The target was a DUF1878 family protein from Bacillaceae.

Target sequence: MKDYHEAETASFHLHLLSKIMDMDKYPFTKLIIERNLTKAEYIELMDRLSLLNQQFEVQTKEGLLDFSSLLLHFAGMLTEKLEPNQTIYALKEEGVYPSLMETFITILKQTKE

Starting minibinder sequence: GPARFYIDTTPAEARRRRSGKYPDSFFDKIRFGAVPDGDRVTIVAFVPEDLVDVDEEELLDLADDLVEYQVELHGIPDETPLKVVIILLVN

Modelled complex:
Amino acid sequence: MKDYHEAETASFHLHLLSKIMDMDKYPFTKLIIERNLTKAEYIELMDRLSLLNQQFEVQTKEGLLDFSSLLLHFAGMLTEKLEPNQTIYALKEEGVYPSLMETFITILKQTKE
Amino acid sequence: GPARFYIDTTPAEARRRRSGKYPDSFFDKIRFGAVPDGDRVTIVAFVPEDLVDVDEEELLDLADDLVEYQVELHGIPDETPLKVVIILLVN
């Protein structure tokens, strides 16, 4: 019973916070909330991003110039709750691994051409 | 229309359903590849929306032909679990 009321109060406080926050300044965080990602799904995504960025840094140091395989890995392993293009732009704008995200954006633009 | 199309399949299943609607020259127009995923292989393609009719039957035909193309290229065994992800690029 106590835990039920605490969850209800927390949900109410979250609702109030959403009314006063400028969610547009945090587009990736906004996606997590809007697409109803769980904590476990968020942690999995961030762990995968960390591994991809580590690979990006190593490959850049070794002089690799084509990172298409990293984009394919990201897109193929991303939860179906998230659209890859939208997620990449949101991560870039919020400053999450921005060099990797800019590289992905460049590849995506080349694919449309 | 859908931003993403998913199917779980195998090389054997895709060969059985293969439409032949998508020749090898089509795959020169898109970016795609196969990524190992444990005991499974994930095949990903980024496809400009204007190159396909965006409906479930057409995307299934594309997925099956893409699998056959990748299986031939990489020699993927017939019963390998595959996840195919087609990501549509909006113009």
């Amino acid at each position: 019973m106590k835990d039920y009321h605490e969850a209800e109060t927390a949900s109410f406080h979250l609702h109030l916070l959403s009314k006063i926050m400028d969610m547009d300044k945090y587009p990736f965080t906004k996606l997590i909330i809007e697409r109803n990602l769980t904590k476990a799904e968020y942690i999995e995504l961030m762990d995968r991003l960390s591994l991809l960025n580590q690979q990006f840094e190593v490959q850049t140091k070794e002089g690799l110039l084509d990172f298409s395989s990293l984009l394919l890995h990201f897109a193929g392993m991303l939860t179906e709750k998230l659209e890859p293009n939208q997620t990449i732009y949101a991560l870039k704008e919020e400053g999450v691994y921005p060099s990797l995200m800019e590289t992905f954006i460049t590849i995506l633009k080349q694919t449309k051409e | 229309g859908p931003a993403r199309f998913y199917i779980d399949t195998t090389p054997a299943e895709a060969r059985r359903r293969r439409s032949g609607k998508y020749p090898d020259s089509f795959f020169d127009k898109i970016r795609f590849g196969a990524v190992p995923d444990g005991d499974r292989v994930t095949i990903v393609a980024f496809v400009p929306e204007d190159l396909v009719d965006v409906d479930e039957e057409e995307l299934l035909d594309l997925a099956d032909d893409l699998v056959e193309y990748q299986v031939e290229l990489h020699g993927i065994p017939d019963e390998t679990p595959l996840k195919v992800v087609i990501i549509l690029l909006v113009n």

All structures and changes in binding described here were predicted by a computational model, and none was measured.

## Variant 1: Phe46Arg

The binder mutation Phe46Arg, in strand 3, was predicted to bind far more weakly than the starting design and was discarded. Phenylalanine had rested against Leu71, Leu72, Ala75 and Leu108, a hydrophobic patch on the target's helices, whereas arginine could not be placed reliably. The patch probably offered nothing to compensate for burying a charge.

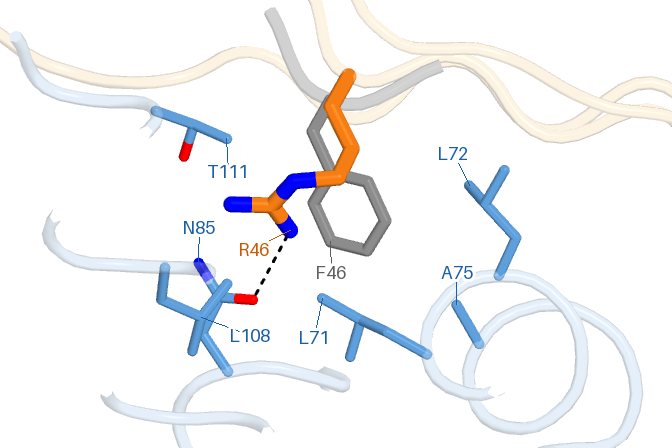
Phe46Arg, with the old side chain in gray, the new one in orange and target residues, including Leu71, Leu72, Ala75 and Leu108, in blue. Each close-up shows one of several predicted models, with close polar atoms joined by dashes; a bond that most other predictions lack is treated as absent in the text.

## Variant 2: Phe46Tyr

Phe46Tyr performed about as well as the starting design in silico and was not adopted. Tyrosine preserved the hydrophobic contacts and added a hydrogen bond to the target's Asn85. The aromatic ring appeared to be what mattered, and the new bond may only have repaid the cost of removing water from the hydroxyl group.

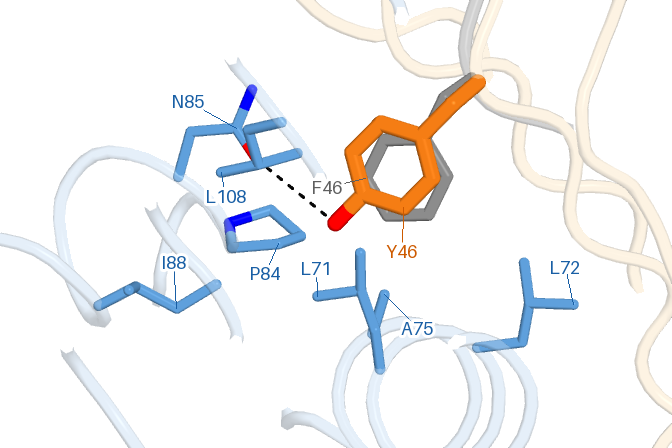
Phe46Tyr among target residues including Leu71, Leu72, Ala75, Asn85 and Leu108.

## Variant 3: Arg4Thr

Arg4Thr, in strand 1, outperformed the starting design in silico and became the best design so far. Arginine had formed hydrogen bonds to the target backbone at Thr79 and Leu82 and lain against Glu80 and Pro84. Threonine kept the Pro84 contact and hydrogen-bonded to the target's Glu83, while binder Val44 gained contact with target Ala75. A short, β-branched residue suits a strand and loses little freedom on binding, which may explain the advantage.

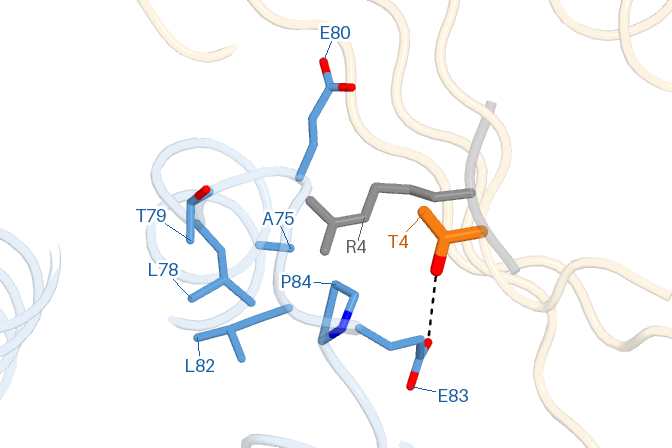
Arg4Thr beside target residues including Thr79, Glu80, Leu82, Glu83 and Pro84.

## Variant 4: Phe46Val

Added to the Arg4Thr design, Phe46Val was expected to reduce affinity and was rejected. Valine gave up the target's Leu71, Leu72, Ala75 and Leu108 and met only Thr111, suggesting that it was too short to fill the patch. Elsewhere, binder Lys83 and Leu89 gained contacts with target Glu80 and Leu108, respectively, but binder Asp8 also came close to the like charge of Glu80.

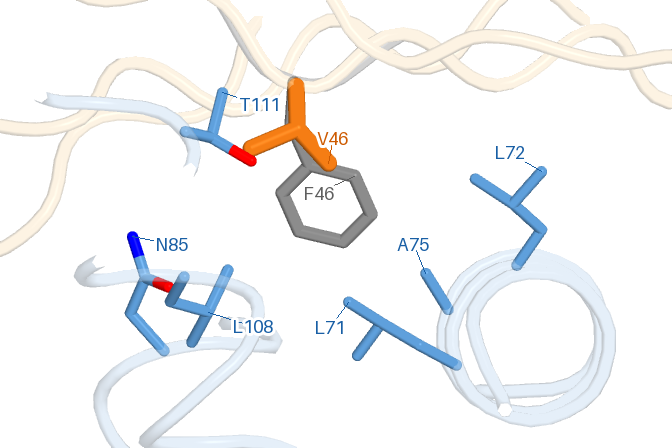
Phe46Val with the target's Leu71, Leu72, Ala75, Leu108 and Thr111.

## Variant 5: Arg31Pro

Predicted binding was essentially unchanged by Arg31Pro, in strand 2, so the Arg4Thr design remained the reference. Arginine had hydrogen-bonded to the target's Ser68 and Thr111 and touched Ile107, whereas proline simply leaned on Thr111. Binder Leu89 gained target Leu108, while binder Val35 and Val44 lost target Leu72 and Ala75, respectively. That even proline, usually a poor strand residue, was tolerated suggested that the arginine's hydrogen bonds brought little net benefit.

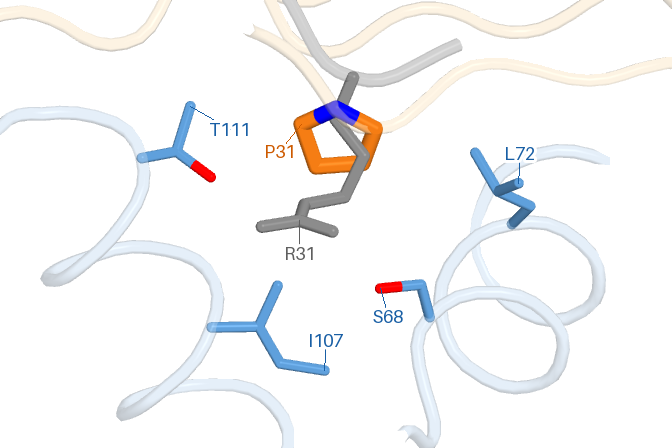
Arg31Pro near the target's Ser68, Leu72, Ile107 and Thr111.

## Variant 6: Val35Ser

Val35Ser, also in strand 2, underperformed the best design so far in silico and was dropped. Valine had sat against the target's Leu72 and His73, but serine made no lasting contact. The smaller, polar side chain presumably left this helical surface uncovered.

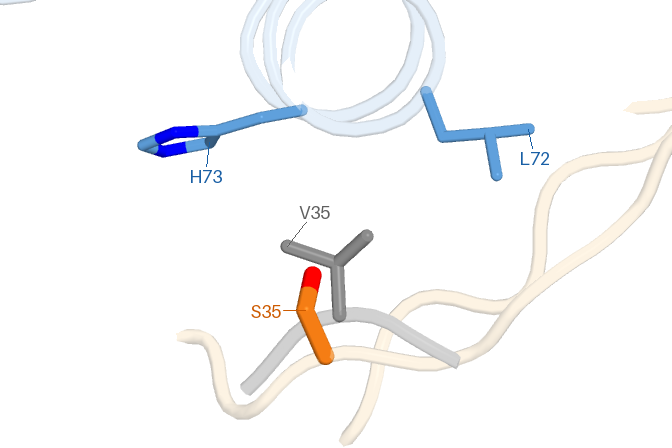
Val35Ser with Leu72 and His73 of the target.

## Variant 7: Val90Pro

Val90Pro, in the binder's C-terminal loop, was predicted to bind more tightly and was carried forward with Arg4Thr. Both valine and proline made a backbone hydrogen bond to the target's Lys112, and neighbouring binder Leu89 now reached target Leu108. Proline restricts the backbone and may have held the end of the chain in a favorable position. The Leu108 contact was not a sure explanation, since it had also appeared in variants that did not improve.

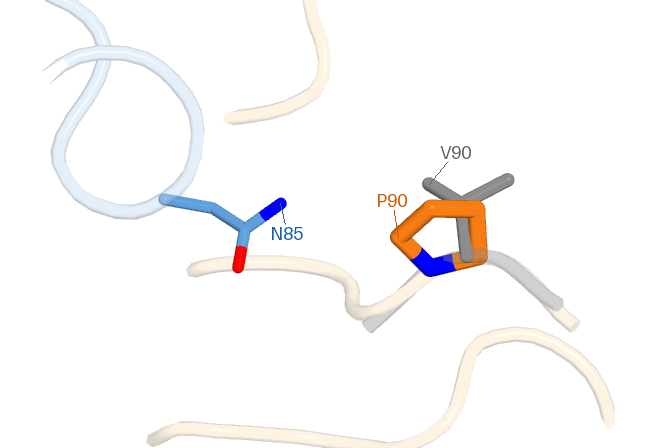
Val90Pro shown with the target's Asn85.

## Variant 8: Tyr6Lys

Relative to Arg4Thr + Val90Pro, the strand 1 mutation Tyr6Lys was expected to reduce affinity, and tyrosine was retained. Both side chains lay against the target's Glu80, and lysine formed no salt bridge despite its complementary charge. The contacts did not explain the loss.

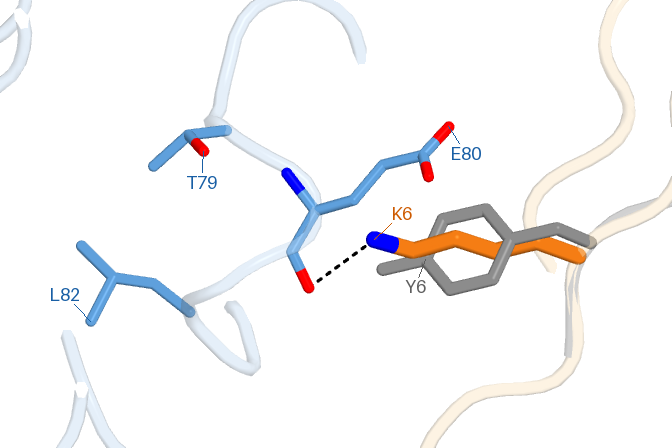
Tyr6Lys beside the target's Thr79, Glu80 and Leu82.

## Variant 9: Phe46Val

Phe46Val, this time added to Arg4Thr + Val90Pro, underperformed that design by a wide margin in silico and was set aside. In place of the ring's close fit, valine only grazed the target's Leu72, Leu108 and Thr111, and binder Val44 lost target Ala75. Hydrophobic character without sufficient size again seemed inadequate.

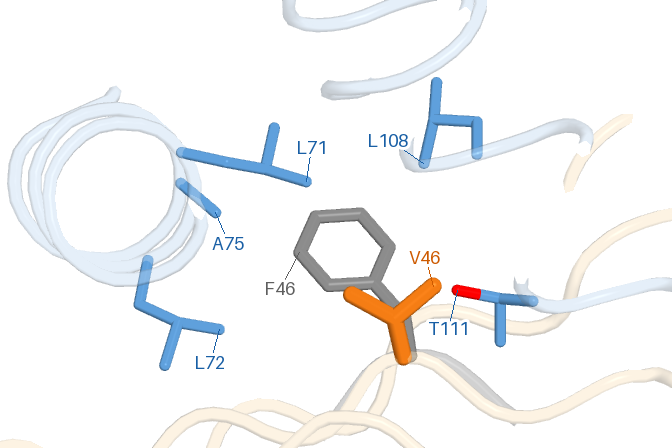
Phe46Val amid target residues Leu71, Leu72, Ala75, Leu108 and Thr111.

## Variant 10: Phe46Ile

Weaker binding was predicted for Phe46Ile, leaving the best design so far unchanged. Isoleucine reached the target's Leu71, Leu72 and Leu108 but, unlike phenylalanine, missed Ala75, and binder Val35 lost its contact with Leu72. A branched aliphatic group apparently could not span the patch as the rings of phenylalanine and tyrosine had.

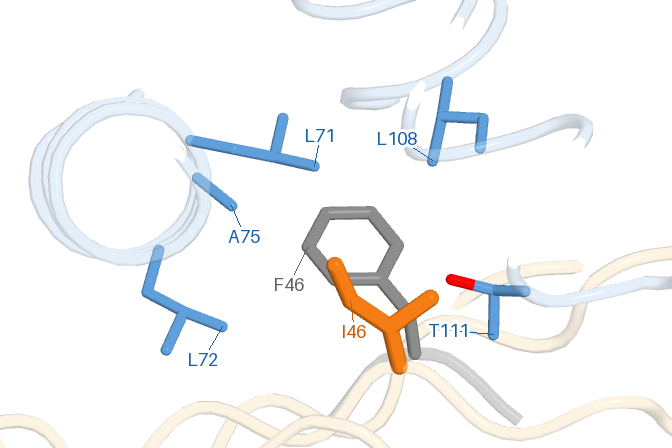
Phe46Ile with the target's Leu71, Leu72, Ala75, Leu108 and Thr111.

## Variant 11: Tyr6Arg

Tyr6Arg made no appreciable difference to expected affinity and was not kept. Arginine contacted the target's Glu80, just as tyrosine and lysine had. Positive charge therefore seemed to offer no advantage. The flat groups of tyrosine and arginine might cover this loop better than lysine does, although the contacts did not distinguish them.

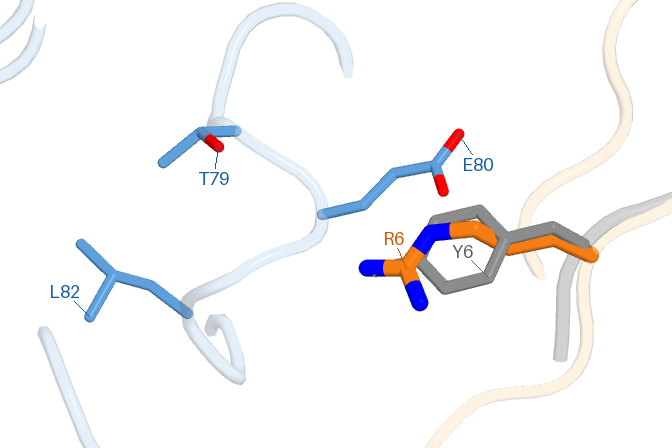
Tyr6Arg near target residues Thr79, Glu80 and Leu82.

## Variant 12: Pro48Thr

With Pro48Thr, in strand 3, the binder was predicted to bind more weakly, so proline stayed. The residue's contact shifted from the target's Thr111 to Lys112. Either the lost fit against Thr111 or a less constrained backbone could have been responsible.

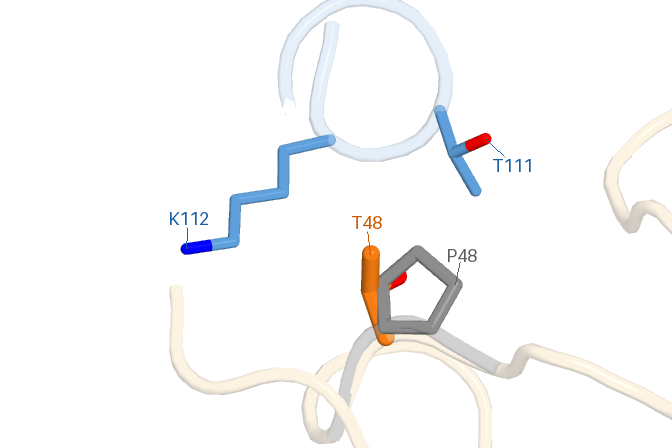
Pro48Thr beside Thr111 and Lys112 of the target.

## Variant 13: Pro2Glu

Pro2Glu, in the N-terminal loop, roughly matched the best design so far in silico and was not carried forward. Proline and glutamate each only brushed the target's Glu83. The position was probably too peripheral for the added like charge to matter.

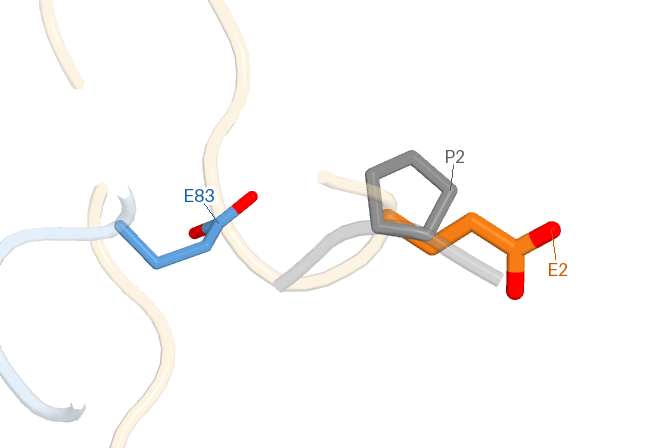
Pro2Glu with the target's Glu83.

## Variant 14: Leu89Glu

The strand 4 mutation Leu89Glu was expected to reduce affinity and was rejected. Leucine had nestled against the target's Leu108, Thr111 and Lys112, and glutamate exchanged these contacts for a hydrogen bond to target Asn85. Binder Arg31 also lost its hydrogen bond to Thr111. The new polar interaction apparently could not make up for the lost nonpolar packing.

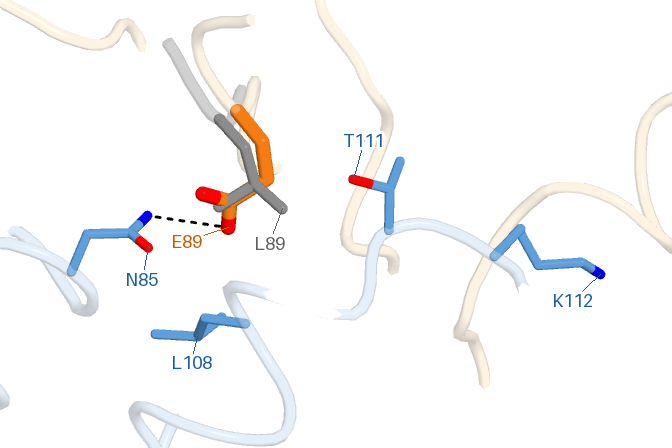
Leu89Glu among the target's Asn85, Leu108, Thr111 and Lys112.

## Variant 15: Arg31Leu

Arg31Leu was expected to enhance affinity, and it joined Arg4Thr + Val90Pro in the best design so far. The arginine's hydrogen bonds to target Ser68 and Thr111 and its contact with Ile107 gave way to leucine packing against target Ser68, Leu71 and Leu72. Leucine probably enlarged the hydrophobic cluster around binder Phe46. This reading agreed with the neutral result for proline, which had shed the same hydrogen bonds without reaching those target leucines.

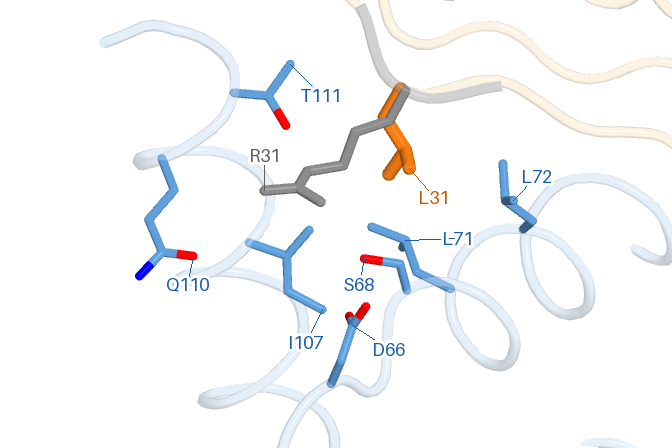
Arg31Leu with target residues including Ser68, Leu71, Leu72, Ile107 and Thr111.

## Variant 16: Gly33Val

Gly33Val, in strand 2, was predicted to bind far more weakly than the best design so far and was discarded. Valine pressed against the target's Leu72, which glycine had scarcely reached, but binder Thr4, Leu31 and Val35 lost target Pro84, Leu71 and Leu72, respectively. A new contact between binder Lys83 and target Glu80 and a backbone hydrogen bond from binder Leu88 to target Asn85 did not compensate. Such widespread changes suggested that the added bulk acted as a wedge and shifted the sheet on the target.

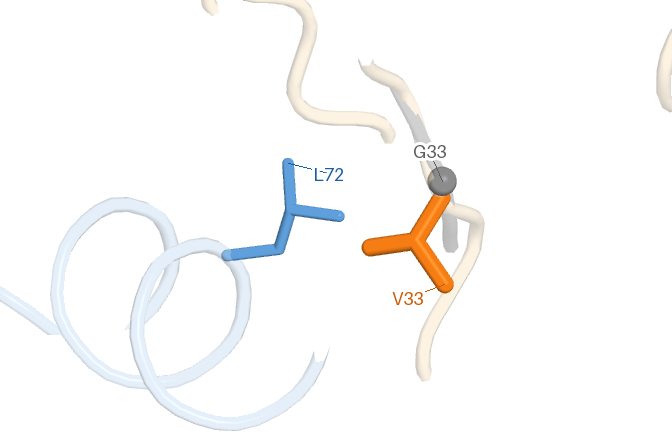
Gly33Val next to the target's Leu72.

## Variant 17: Ile87Val

Ile87Val, in strand 4, left predicted binding about the same and was not adopted. Valine maintained the isoleucine's contact with the target's Pro84, although binder Leu31 lost target Leu71. The extra carbon of isoleucine thus appeared dispensable.

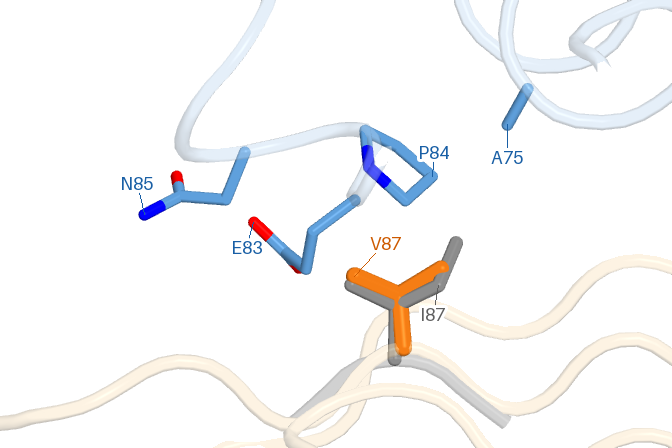
Ile87Val with target residues Ala75, Glu83, Pro84 and Asn85.

## The final design

The best design overall was Arg4Thr + Arg31Leu + Val90Pro. It far outperformed the starting design in silico, and its interface was predicted with confidence.

Final sequence: GPATFYIDTTPAEARRRRSGKYPDSFFDKILFGAVPDGDRVTIVAFVPEDLVDVDEEELLDLADDLVEYQVELHGIPDETPLKVVIILLPN

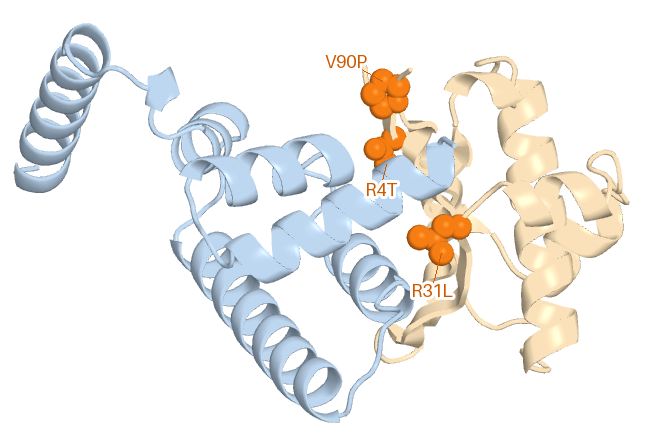
The final complex, with the target in pale blue, the binder in pale orange and the side chains that differ from the start as orange spheres.

The predictions favored a binder that laid a hydrophobic sheet face across the target's Leu71, Leu72, Ala75 and Leu108. At its centre, binder position 46 needed an aromatic ring, either phenylalanine or tyrosine. Around it, the preferred binder residues were leucine at 31 and 89, valine at 35 and proline at 48, with glycine at 33 apparently leaving room for a close approach.

Along the target's Glu80 to Pro84 segment, the model favored threonine at binder position 4 and accepted tyrosine or arginine at 6 and isoleucine or valine at 87. Binder Lys83 formed a salt bridge with Glu80 in the final complex, although its contribution was not tested. Near the target's Lys112, proline was preferred to valine at binder position 90.

The changes to avoid in the binder, according to these predictions, were a charged or smaller aliphatic residue at 46, added bulk at 33, lysine at 6, and polar replacements at 35, 48 or 89. On the target's helical face, well-fitted nonpolar side chains were generally favored over additional hydrogen bonds.